Engineer: The target is a BrnT family toxin: MTESLTHLFAGISEFGWNPPKRESNLIDHKIDFAHVRQIFDGYIFVRRSDRHGEIRYQIFGYLEGREVAVACTIRGTFCHIISARRARKDERRKYYDRL

The starting binder is an antibody Fv: VH: EVQLVESGGGLVQPGGSLRLSCAASGFTFSIFKMNWVRQAPGKGLEWVGEIRSKDLDYTTHYAESVKGRFTISRDDSKNSLYLQMNSLKTEDTAVYYCARLIPPAIKRGKGYYESDPWGQGTTVTVSS VL: DIVMTQTPLSLSVTPGQPASISCKSSQSLVDFIGTTNLNWVLQKPGQSPQRLIYEVSNRISGVPDRFSGSGSGTDFTLKISRVEAEDVGVYYCMQNRKLITFGQGTKLEIK

The two are predicted to dock like this:
């Protein structure tokens, strides 16, 4: 189960997003979607997080000195970023528990 | 390239003390837990203990066989892991390895999982 | 503590023949995100240990495909389809779901 999610994300090579959402996310969370791909140069953990009948994923990673949680969808090798925020204290603990 | 290099092993009498060091390079040391594992002559691998990252308050855990006698510490500014061994017993004679031993990480665009290396080990001999 | 039990503790195999090593855990190795934290580690004579297999069945980069892992629940198996001289050493199962524990080891020798 988790192995198939791992394989899915191992193949990601392209990133995209809704431009207005990139702007609001930067204002609201101080995280630019354009920088999020950098988490894939380090350690990430992924879980399925379906919303409104849509298959979604949460990616937990390390970005510019802080732990972040990224919501996305995947199509082939393409990752569509929906939101990105700083990980909550409980999520950060779970992230490091796996490290 | 990830590297771990142990040092500080030697010959010591029962009841003595010894401090082992592990120098790490090639990764962001401060965000990972670190482990000590030992292997007595002719025996299997035995986990000794762990120390968690700063984000988990440097919490330590130990195997029952060493609890109260061994103390693991780290210095993130020096990328170094330490094992203070007190009240040593002959059964502590072993090769001591430092190791990260985390689940393999996803590497973007590479499609592979890299194994964490182990150090070469440092030998501790406790003998009268 | 999660106890890992290996069988057999020793194997002597004619080159080119298969080998199989069993590992049982005292508790489930499945974590909160569904990962089964079972690994196989090989220590060749005179060398440091090295991980061969992670998450039950995935080979680390560079590990030959004659090595395969399988299992579910608490029962796991490492198979070598055709043993070669370079495969000699001690094989350990290792769990990293909780505080790390190793099986007793299985020494593989060539007959």
């Amino acid at each position: 189960m988790t192995e198939s999610l791992t394989h899915l994300f191992a193949g990601i090579s392209e990133f995209g997003w809704n431009p207005p959402k990139r702007e609001s996310n930067l204002i609201d969370h101080k995280i630019d979607f354009a920088h999020v791909r950098q988490i894939f140069d380090g350690y990430i953990f992924v879980r399925r997080s379906d919303r409104h009948g849509e298959i979604r994923y949460q990616i937990f990673g390390y970005l510019e000195g802080r732990e972040v949680a990224v919501a996305c969808t995947i199509r082939g090798t393409f990752c569509h970023i929906i939101s990105a925020r700083r990980a909550r204290k409980d999520e950060r603990r779970k992230y490091y528990d796996r490290l | 390239e990830v590297q771990l290099v142990e040092s500080g092993g030697g010959l010591v009498q029962p009841g003595g003390s010894l401090r082992l060091s592990c120098a790490a390079s090639g990764f962001t040391f401060s965000i990972f837990k670190m482990n000590w594992v030992r292997q007595a002559p002719g025996k299997g691998l035995e986990w000794v203990g762990e120390i968690r990252s700063k984000d988990l308050d440097y919490t330590t855990h130990y195997a029952e066989s060493v609890k109260g006698r061994f103390t693991i510490s780290r210095d993130d500014s020096k990328n170094s892991l330490y094992l203070q061994m007190n009240s040593l017993k002959t059964e502590d004679t072993a090769v001591y390895y430092c190791a990260r031993l985390i689940p393999p990480a996803i590497k973007r665009g590479k499609g592979y999982y890299e194994s964490d290396p182990w150090g070469q080990g440092t030998t501790v001999t406790v003998s009268s | 503590d999660i106890v890992m039990t290996q069988t057999p503790l020793s194997l002597s195999v004619t080159p080119g023949q298969p080998a199989s090593i069993s590992c049982k855990s005292s508790q489930s190795l499945v974590d909160f995100i569904g990962t089964t934290n079972l690994n196989w580690v090989l220590q060749k004579p005179g060398q440091s240990p090295q991980r061969l297999i992670y998450e039950v069945s995935n080979r680390i980069s560079g590990v030959p495909d004659r090595f395969s892992g399988s299992g579910s629940g608490t029962d796991f198996t490492l198979k070598i389809s055709r043993v070669e001289a370079e495969d000699v050493g001690v094989y350990y199962c290792m769990q990293n779901r909780k505080l790390i524990t190793f099986g007793q080891g299985t020494k593989l020798e060539i007959k």

How does it sit?

Analyst: All structures and outcomes here are computed predictions, with no binding measured. Numbering is sequential along each chain; H: and L: mark the binder's heavy and light chains, and target residues have no prefix.

CDR-H3 lies across T6, F9, Y43 and I44. CDR-H1 and CDR-H2 gather around the target's C-terminal end, from R93 to L99, while CDR-L1 meets K94 and R98.

Engineer: H:D55 rests against Y96 and hydrogen-bonds to it, close to the like-charged E67. What does H:D55->W do?

Analyst: It is expected to be a comparable binder, so the start remains the incumbent. Tryptophan still touches Y96, and H:K107 gains contact with Y43. Relief from repulsion may offset the lost hydrogen bond.

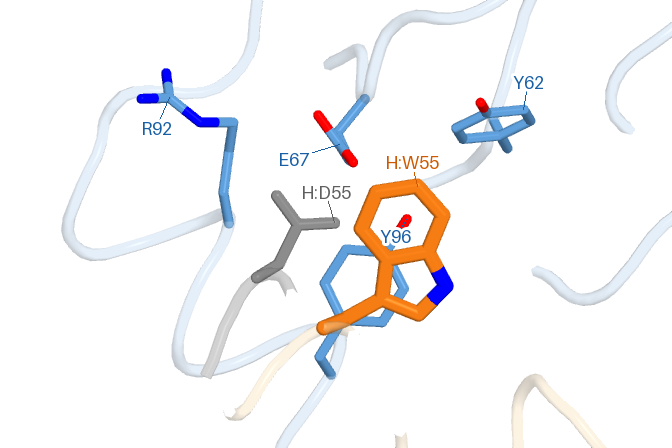
H:D55->W, with the old side chain gray, the new one orange, and target Y62, E67, R92 and Y96 blue. Each close-up shows one of several predicted models, with close polar atoms joined by dashes; the description keeps to bonds found in a majority of the models.

Engineer: L:I33 leans on R98. How about L:I33->Q?

Analyst: A weaker binder is expected. No reliable pose emerges, but polar glutamine may cover arginine's hydrocarbon stem less well.

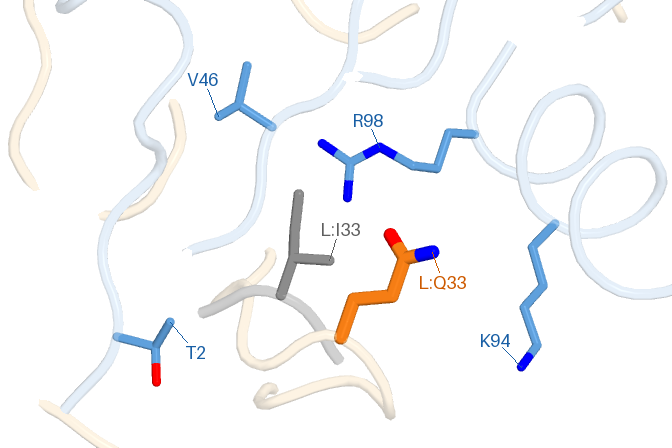
L:I33->Q with target T2, V46, K94 and R98.

Engineer: Take H:I31->T, H:I102->F and H:I106->N together. H:I31 touches Y96, H:I102 touches L99, and H:I106 sits against T6, F9 and I44.

Analyst: That variant is expected to be a far weaker binder. Its placement is uncertain. Disrupted hydrophobic packing is plausible, though no single mutation can be blamed.

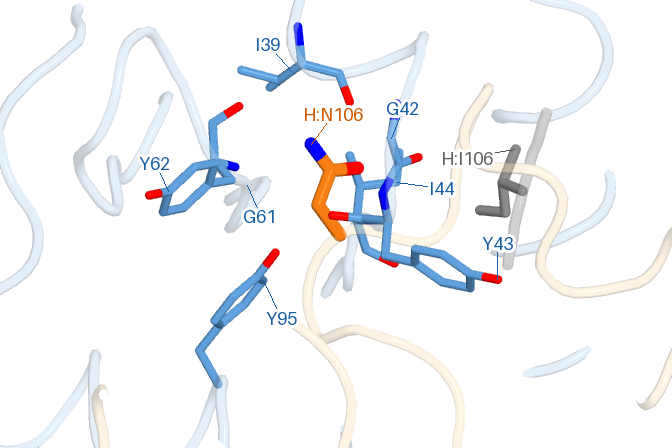
H:I106->N, laid onto the incumbent's pose, with target G42, Y43 and I44.

Engineer: H:G111 only grazes A10. And H:G111->S?

Analyst: Expected binding is about unchanged, and the incumbent stays. Serine finds no lasting contact, perhaps being too small to reach.

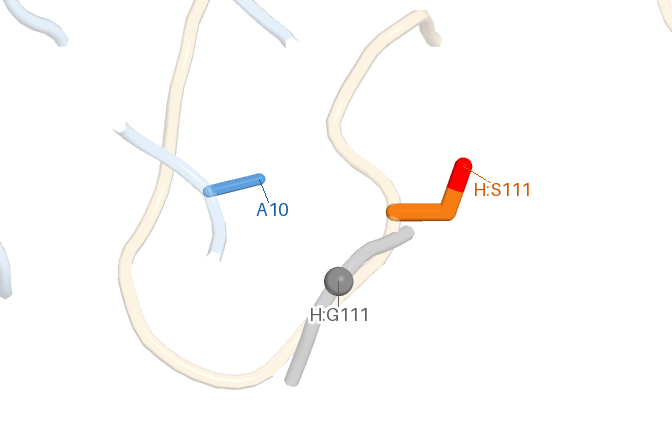
H:G111->S with target A10.

Engineer: What about H:I106->Q alone, where isoleucine meets T6, F9 and I44?

Analyst: This is expected to be a weaker binder. Its contacts are unresolved, but an amide probably suits that largely nonpolar patch poorly.

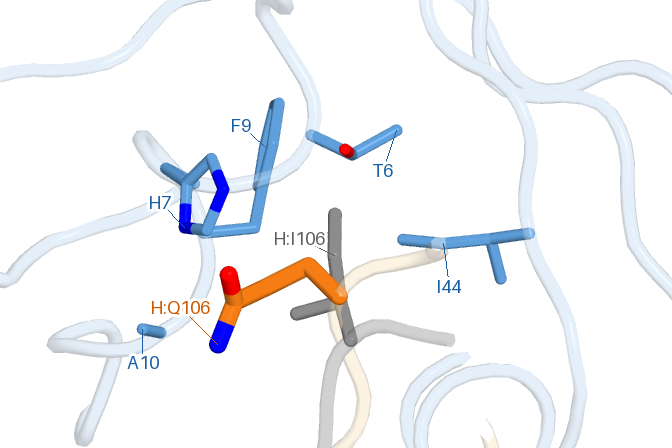
H:I106->Q with target T6, F9 and I44.

Engineer: Next come H:S53->Y, H:R108->Y and L:G34->S. The serine skims Y96 and the glycine skims T2. The arginine contacts F40, also through a backbone hydrogen bond, and pairs with D41 near the positive R37.

Analyst: Together they give what is expected to be a weaker binder, with no dependable pose. Tyrosine cannot keep the D41 salt bridge, although added bulk at the other positions could also matter.

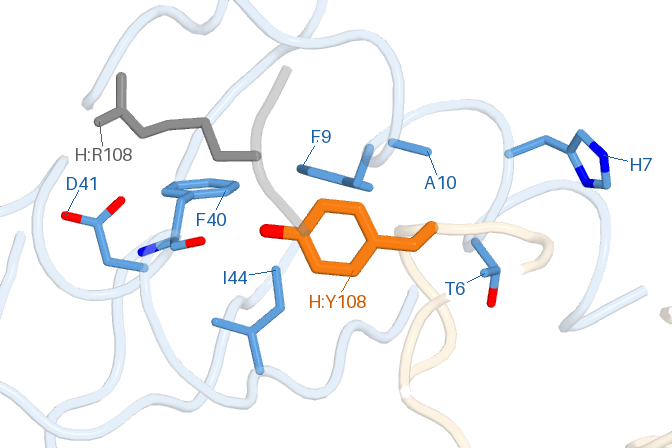
H:R108->Y, laid onto the incumbent's pose, with target F40, D41 and I44.

Engineer: And H:F32->M, H:Y113->R and L:I33->R? The phenylalanine lies against Y43 and L99, the tyrosine against T6, and the isoleucine against R98.

Analyst: The expectation is a weaker binder. The arrangement is unclear, so lost aromatic packing and repulsion between L:R33 and R98 are only possibilities.

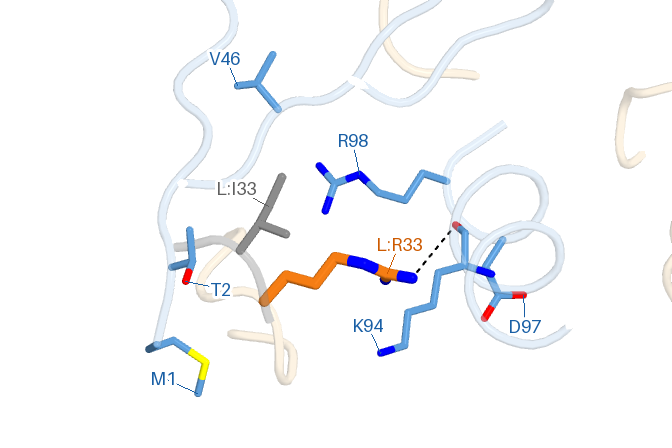
L:I33->R with target K94, D97 and R98.

Engineer: L:F32 covers K94 and R98. What follows from L:F32->L?

Analyst: Leucine is expected to make a weaker binder. It cannot be placed with confidence, but may cover those long side chains less well than a flat ring.

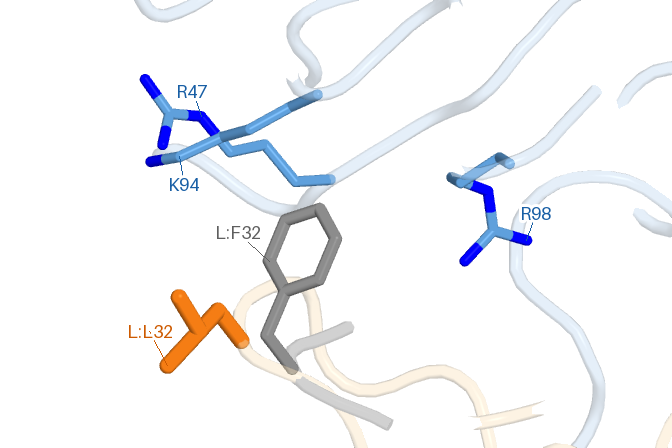
L:F32->L with target R47, K94 and R98.

Engineer: H:R100, in CDR-H3, hydrogen-bonds to Y43. How does H:R100->I fare?

Analyst: It too is expected to be a weaker binder. The pose is doubtful, though isoleucine's inability to make that side-chain bond is a likely reason.

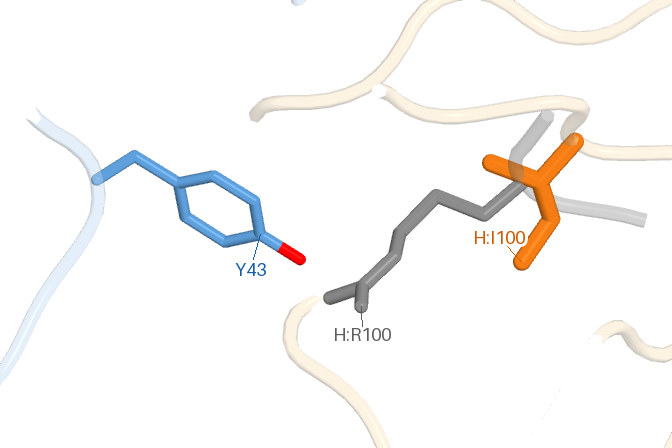
H:R100->I with target Y43.

Engineer: L:D31 forms a salt bridge with R98. What about L:D31->A?

Analyst: With alanine, a weaker binder is expected. No trustworthy geometry is available, but R98 presumably loses its charge partner.

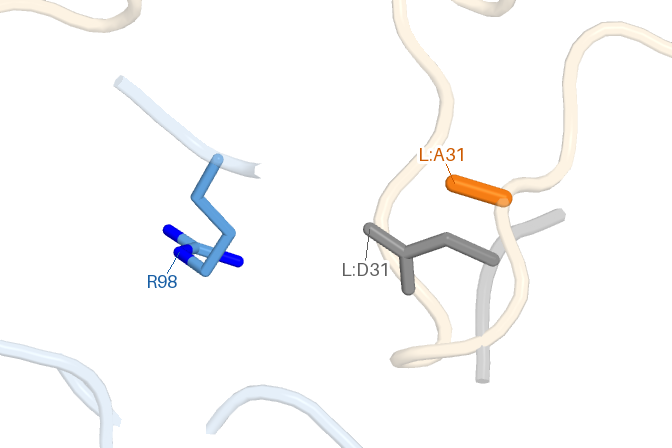
L:D31->A with target R98.

Engineer: Now combine H:R52->K, H:L56->H and L:D31->M. H:R52 pairs with D97 and hydrogen-bonds to the backbone of Y96 and D97. H:L56 nestles against R93, Y96 and D97, and L:D31 pairs with R98.

Analyst: A far weaker binder is expected, and the start is still the incumbent. No pose is convincing. All three mutations probably disturb the hold on the same helix, but their shares cannot be separated.

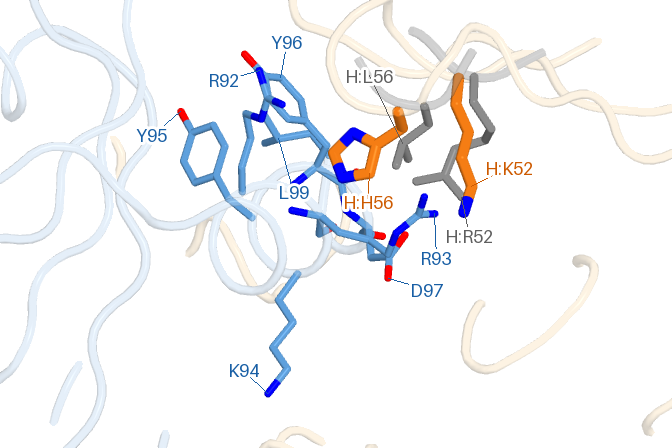
H:L56->H and H:R52->K, laid onto the incumbent's pose, with target R93, Y96 and D97.

Engineer: Back to H:D55, bonded to Y96 and near E67. What does H:D55->P do?

Analyst: It is expected to be a far stronger binder and becomes the incumbent. Proline rests on Y96, and H:K107 reaches Y43. Tryptophan also removes the charge and gives those contacts without benefit, so they don't explain the gain. Proline may hold CDR-H2 in a favorable shape.

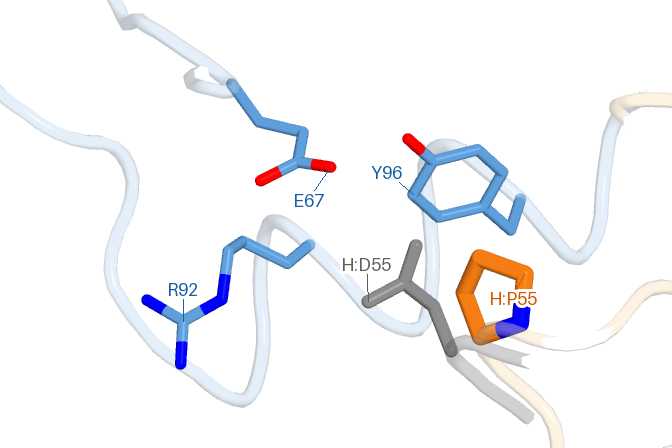
H:D55->P with target E67, R92 and Y96.

Engineer: On that background, consider H:G111->I, L:F32->D and L:I33->F. The glycine brushes T6 and A10, L:F32 covers K94 and R98, and L:I33 now touches F45, R47 and R98.

Analyst: The result is expected to be a stronger binder, and all three carry forward. H:I111 meets H7 and A10, L:D32 forms a salt bridge with K94, and L:F33 adds F60 to that position's contacts. Unlike leucine, aspartate may compensate for the lost ring with charge, while the other two extend the packing. None can be credited alone.

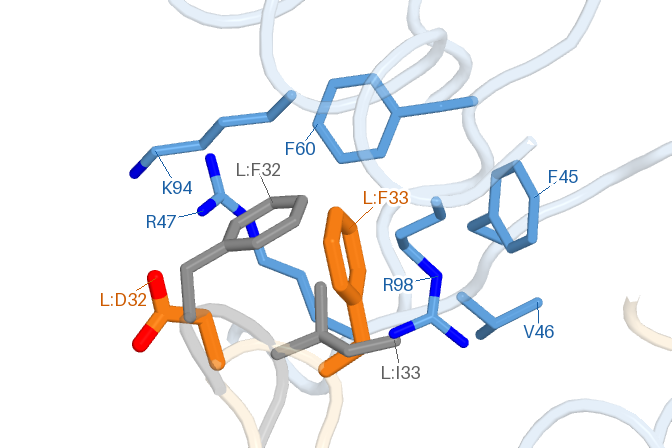
L:I33->F and L:F32->D with target F45, R47, F60, K94 and R98.

Engineer: H:F32 still lies against Y43 and L99. And H:F32->Y?

Analyst: Against the new incumbent, it is expected to be a weaker binder. Tyrosine keeps both contacts, but L:F33 loses R98. The hydroxyl may shift the fit; the local contacts give no explanation.

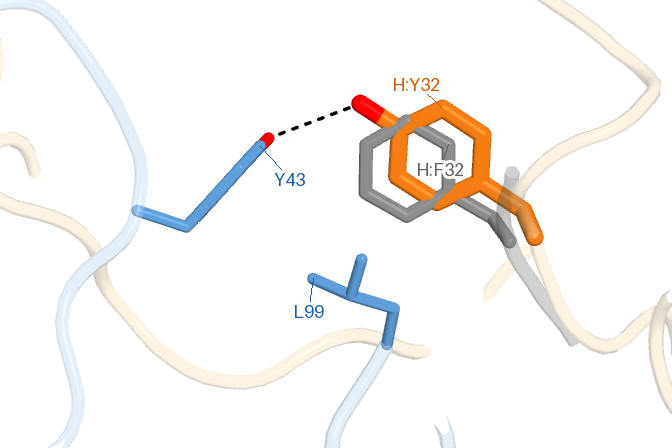
H:F32->Y with target Y43 and L99.

Engineer: H:I102 now scarcely reaches L99. What about H:I102->K?

Analyst: A stronger binder is expected, making this the incumbent. Lysine lies against Y43, and H:I111 gains T6. Its long, flexible chain probably reaches the ring better than branched isoleucine; no salt bridge appears for it.

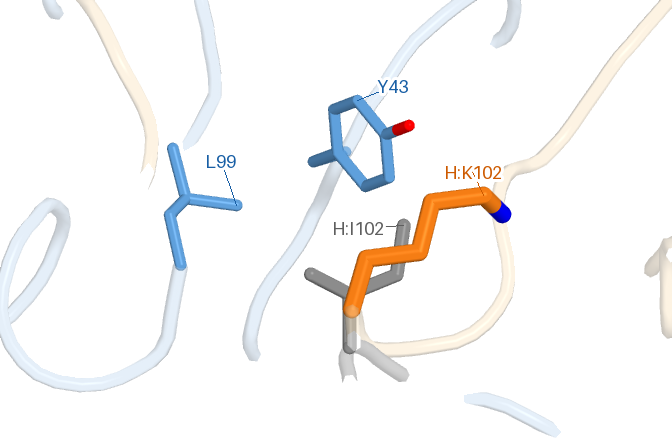
H:I102->K with target Y43 and L99.

Engineer: H:I111 touches T6, H7 and A10. How does H:I111->P compare?

Analyst: It is expected to be a weaker binder, so isoleucine stays. Proline makes no stable contact, H:P103 loses Y43, and H:I106 loses F40 and its backbone bond to G42. H:I31 gains Y43, but H:R108 approaches the like-charged R37. Proline probably both removes packing and bends CDR-H3.

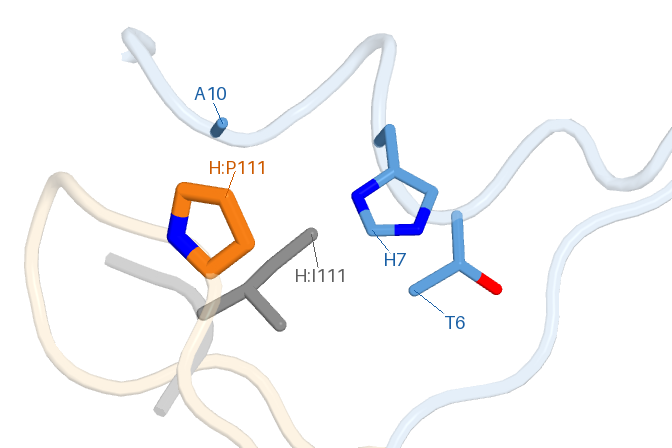
H:I111->P with target T6, H7 and A10.

Engineer: H:K102 rests on Y43. What happens with H:K102->G?

Analyst: Glycine is expected to give a weaker binder, so lysine stays. It only grazes R98, and H:P103 loses Y43 and F45. H:K33 trades its backbone bond with L99 for a bond to D97's backbone, while H:I31 gains Y43 and L99. A looser loop may let the interface slide.

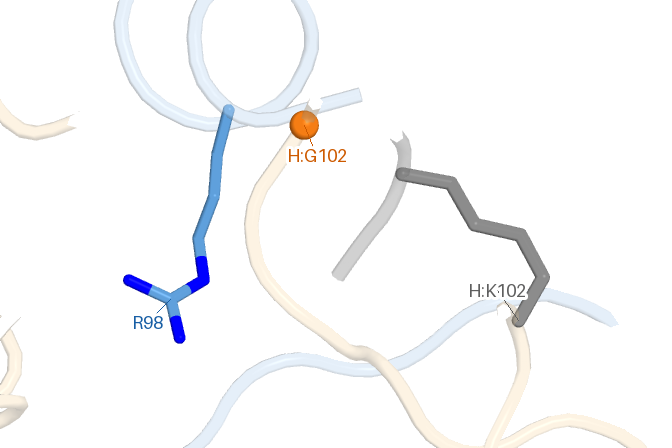
H:K102->G with target R98, the old binder laid onto the new pose.

Engineer: Which design is best overall?

Analyst: The one carrying H:D55->P, H:I102->K, H:G111->I, L:F32->D and L:I33->F. It is expected to be a far stronger binder than the start, and its interface is predicted with confidence.

Its sequence is: VH: EVQLVESGGGLVQPGGSLRLSCAASGFTFSIFKMNWVRQAPGKGLEWVGEIRSKPLDYTTHYAESVKGRFTISRDDSKNSLYLQMNSLKTEDTAVYYCARLKPPAIKRGKIYYESDPWGQGTTVTVSS VL: DIVMTQTPLSLSVTPGQPASISCKSSQSLVDDFGTTNLNWVLQKPGQSPQRLIYEVSNRISGVPDRFSGSGSGTDFTLKISRVEAEDVGVYYCMQNRKLITFGQGTKLEIK

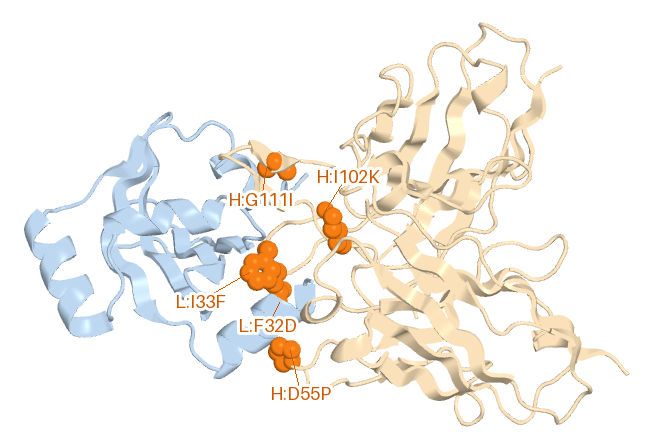
The final complex, with the target pale blue, the binder pale orange, and side chains differing from the start as orange spheres.

Engineer: What does this target want from a binder?

Analyst: The predictions favor hydrophobic side chains in CDR-H3: H:I106 against T6, F40 and I44, and H:I111 against T6, H7 and A10. Around Y43 they favor phenylalanine at H:32 and lysine's long chain at H:102, with H:P103 alongside and H:R100 retained.

At the C-terminal helix, they favor rigid H:P55 on Y96 and acidic L:D31 opposite R98. H:L56 adds packing, while H:R52 and H:D57 pair with D97 and R93. Aromatic L:F33 fits against V46, R47 and R98, though its support comes from a combined trial. So does that for L:D32, whose K94 bridge is not among the final contacts.

They argue against polar amides at H:106 or L:33, removing the charge at L:31, leucine at L:32, a hydroxyl on H:F32, glycine at H:102 and proline at H:111.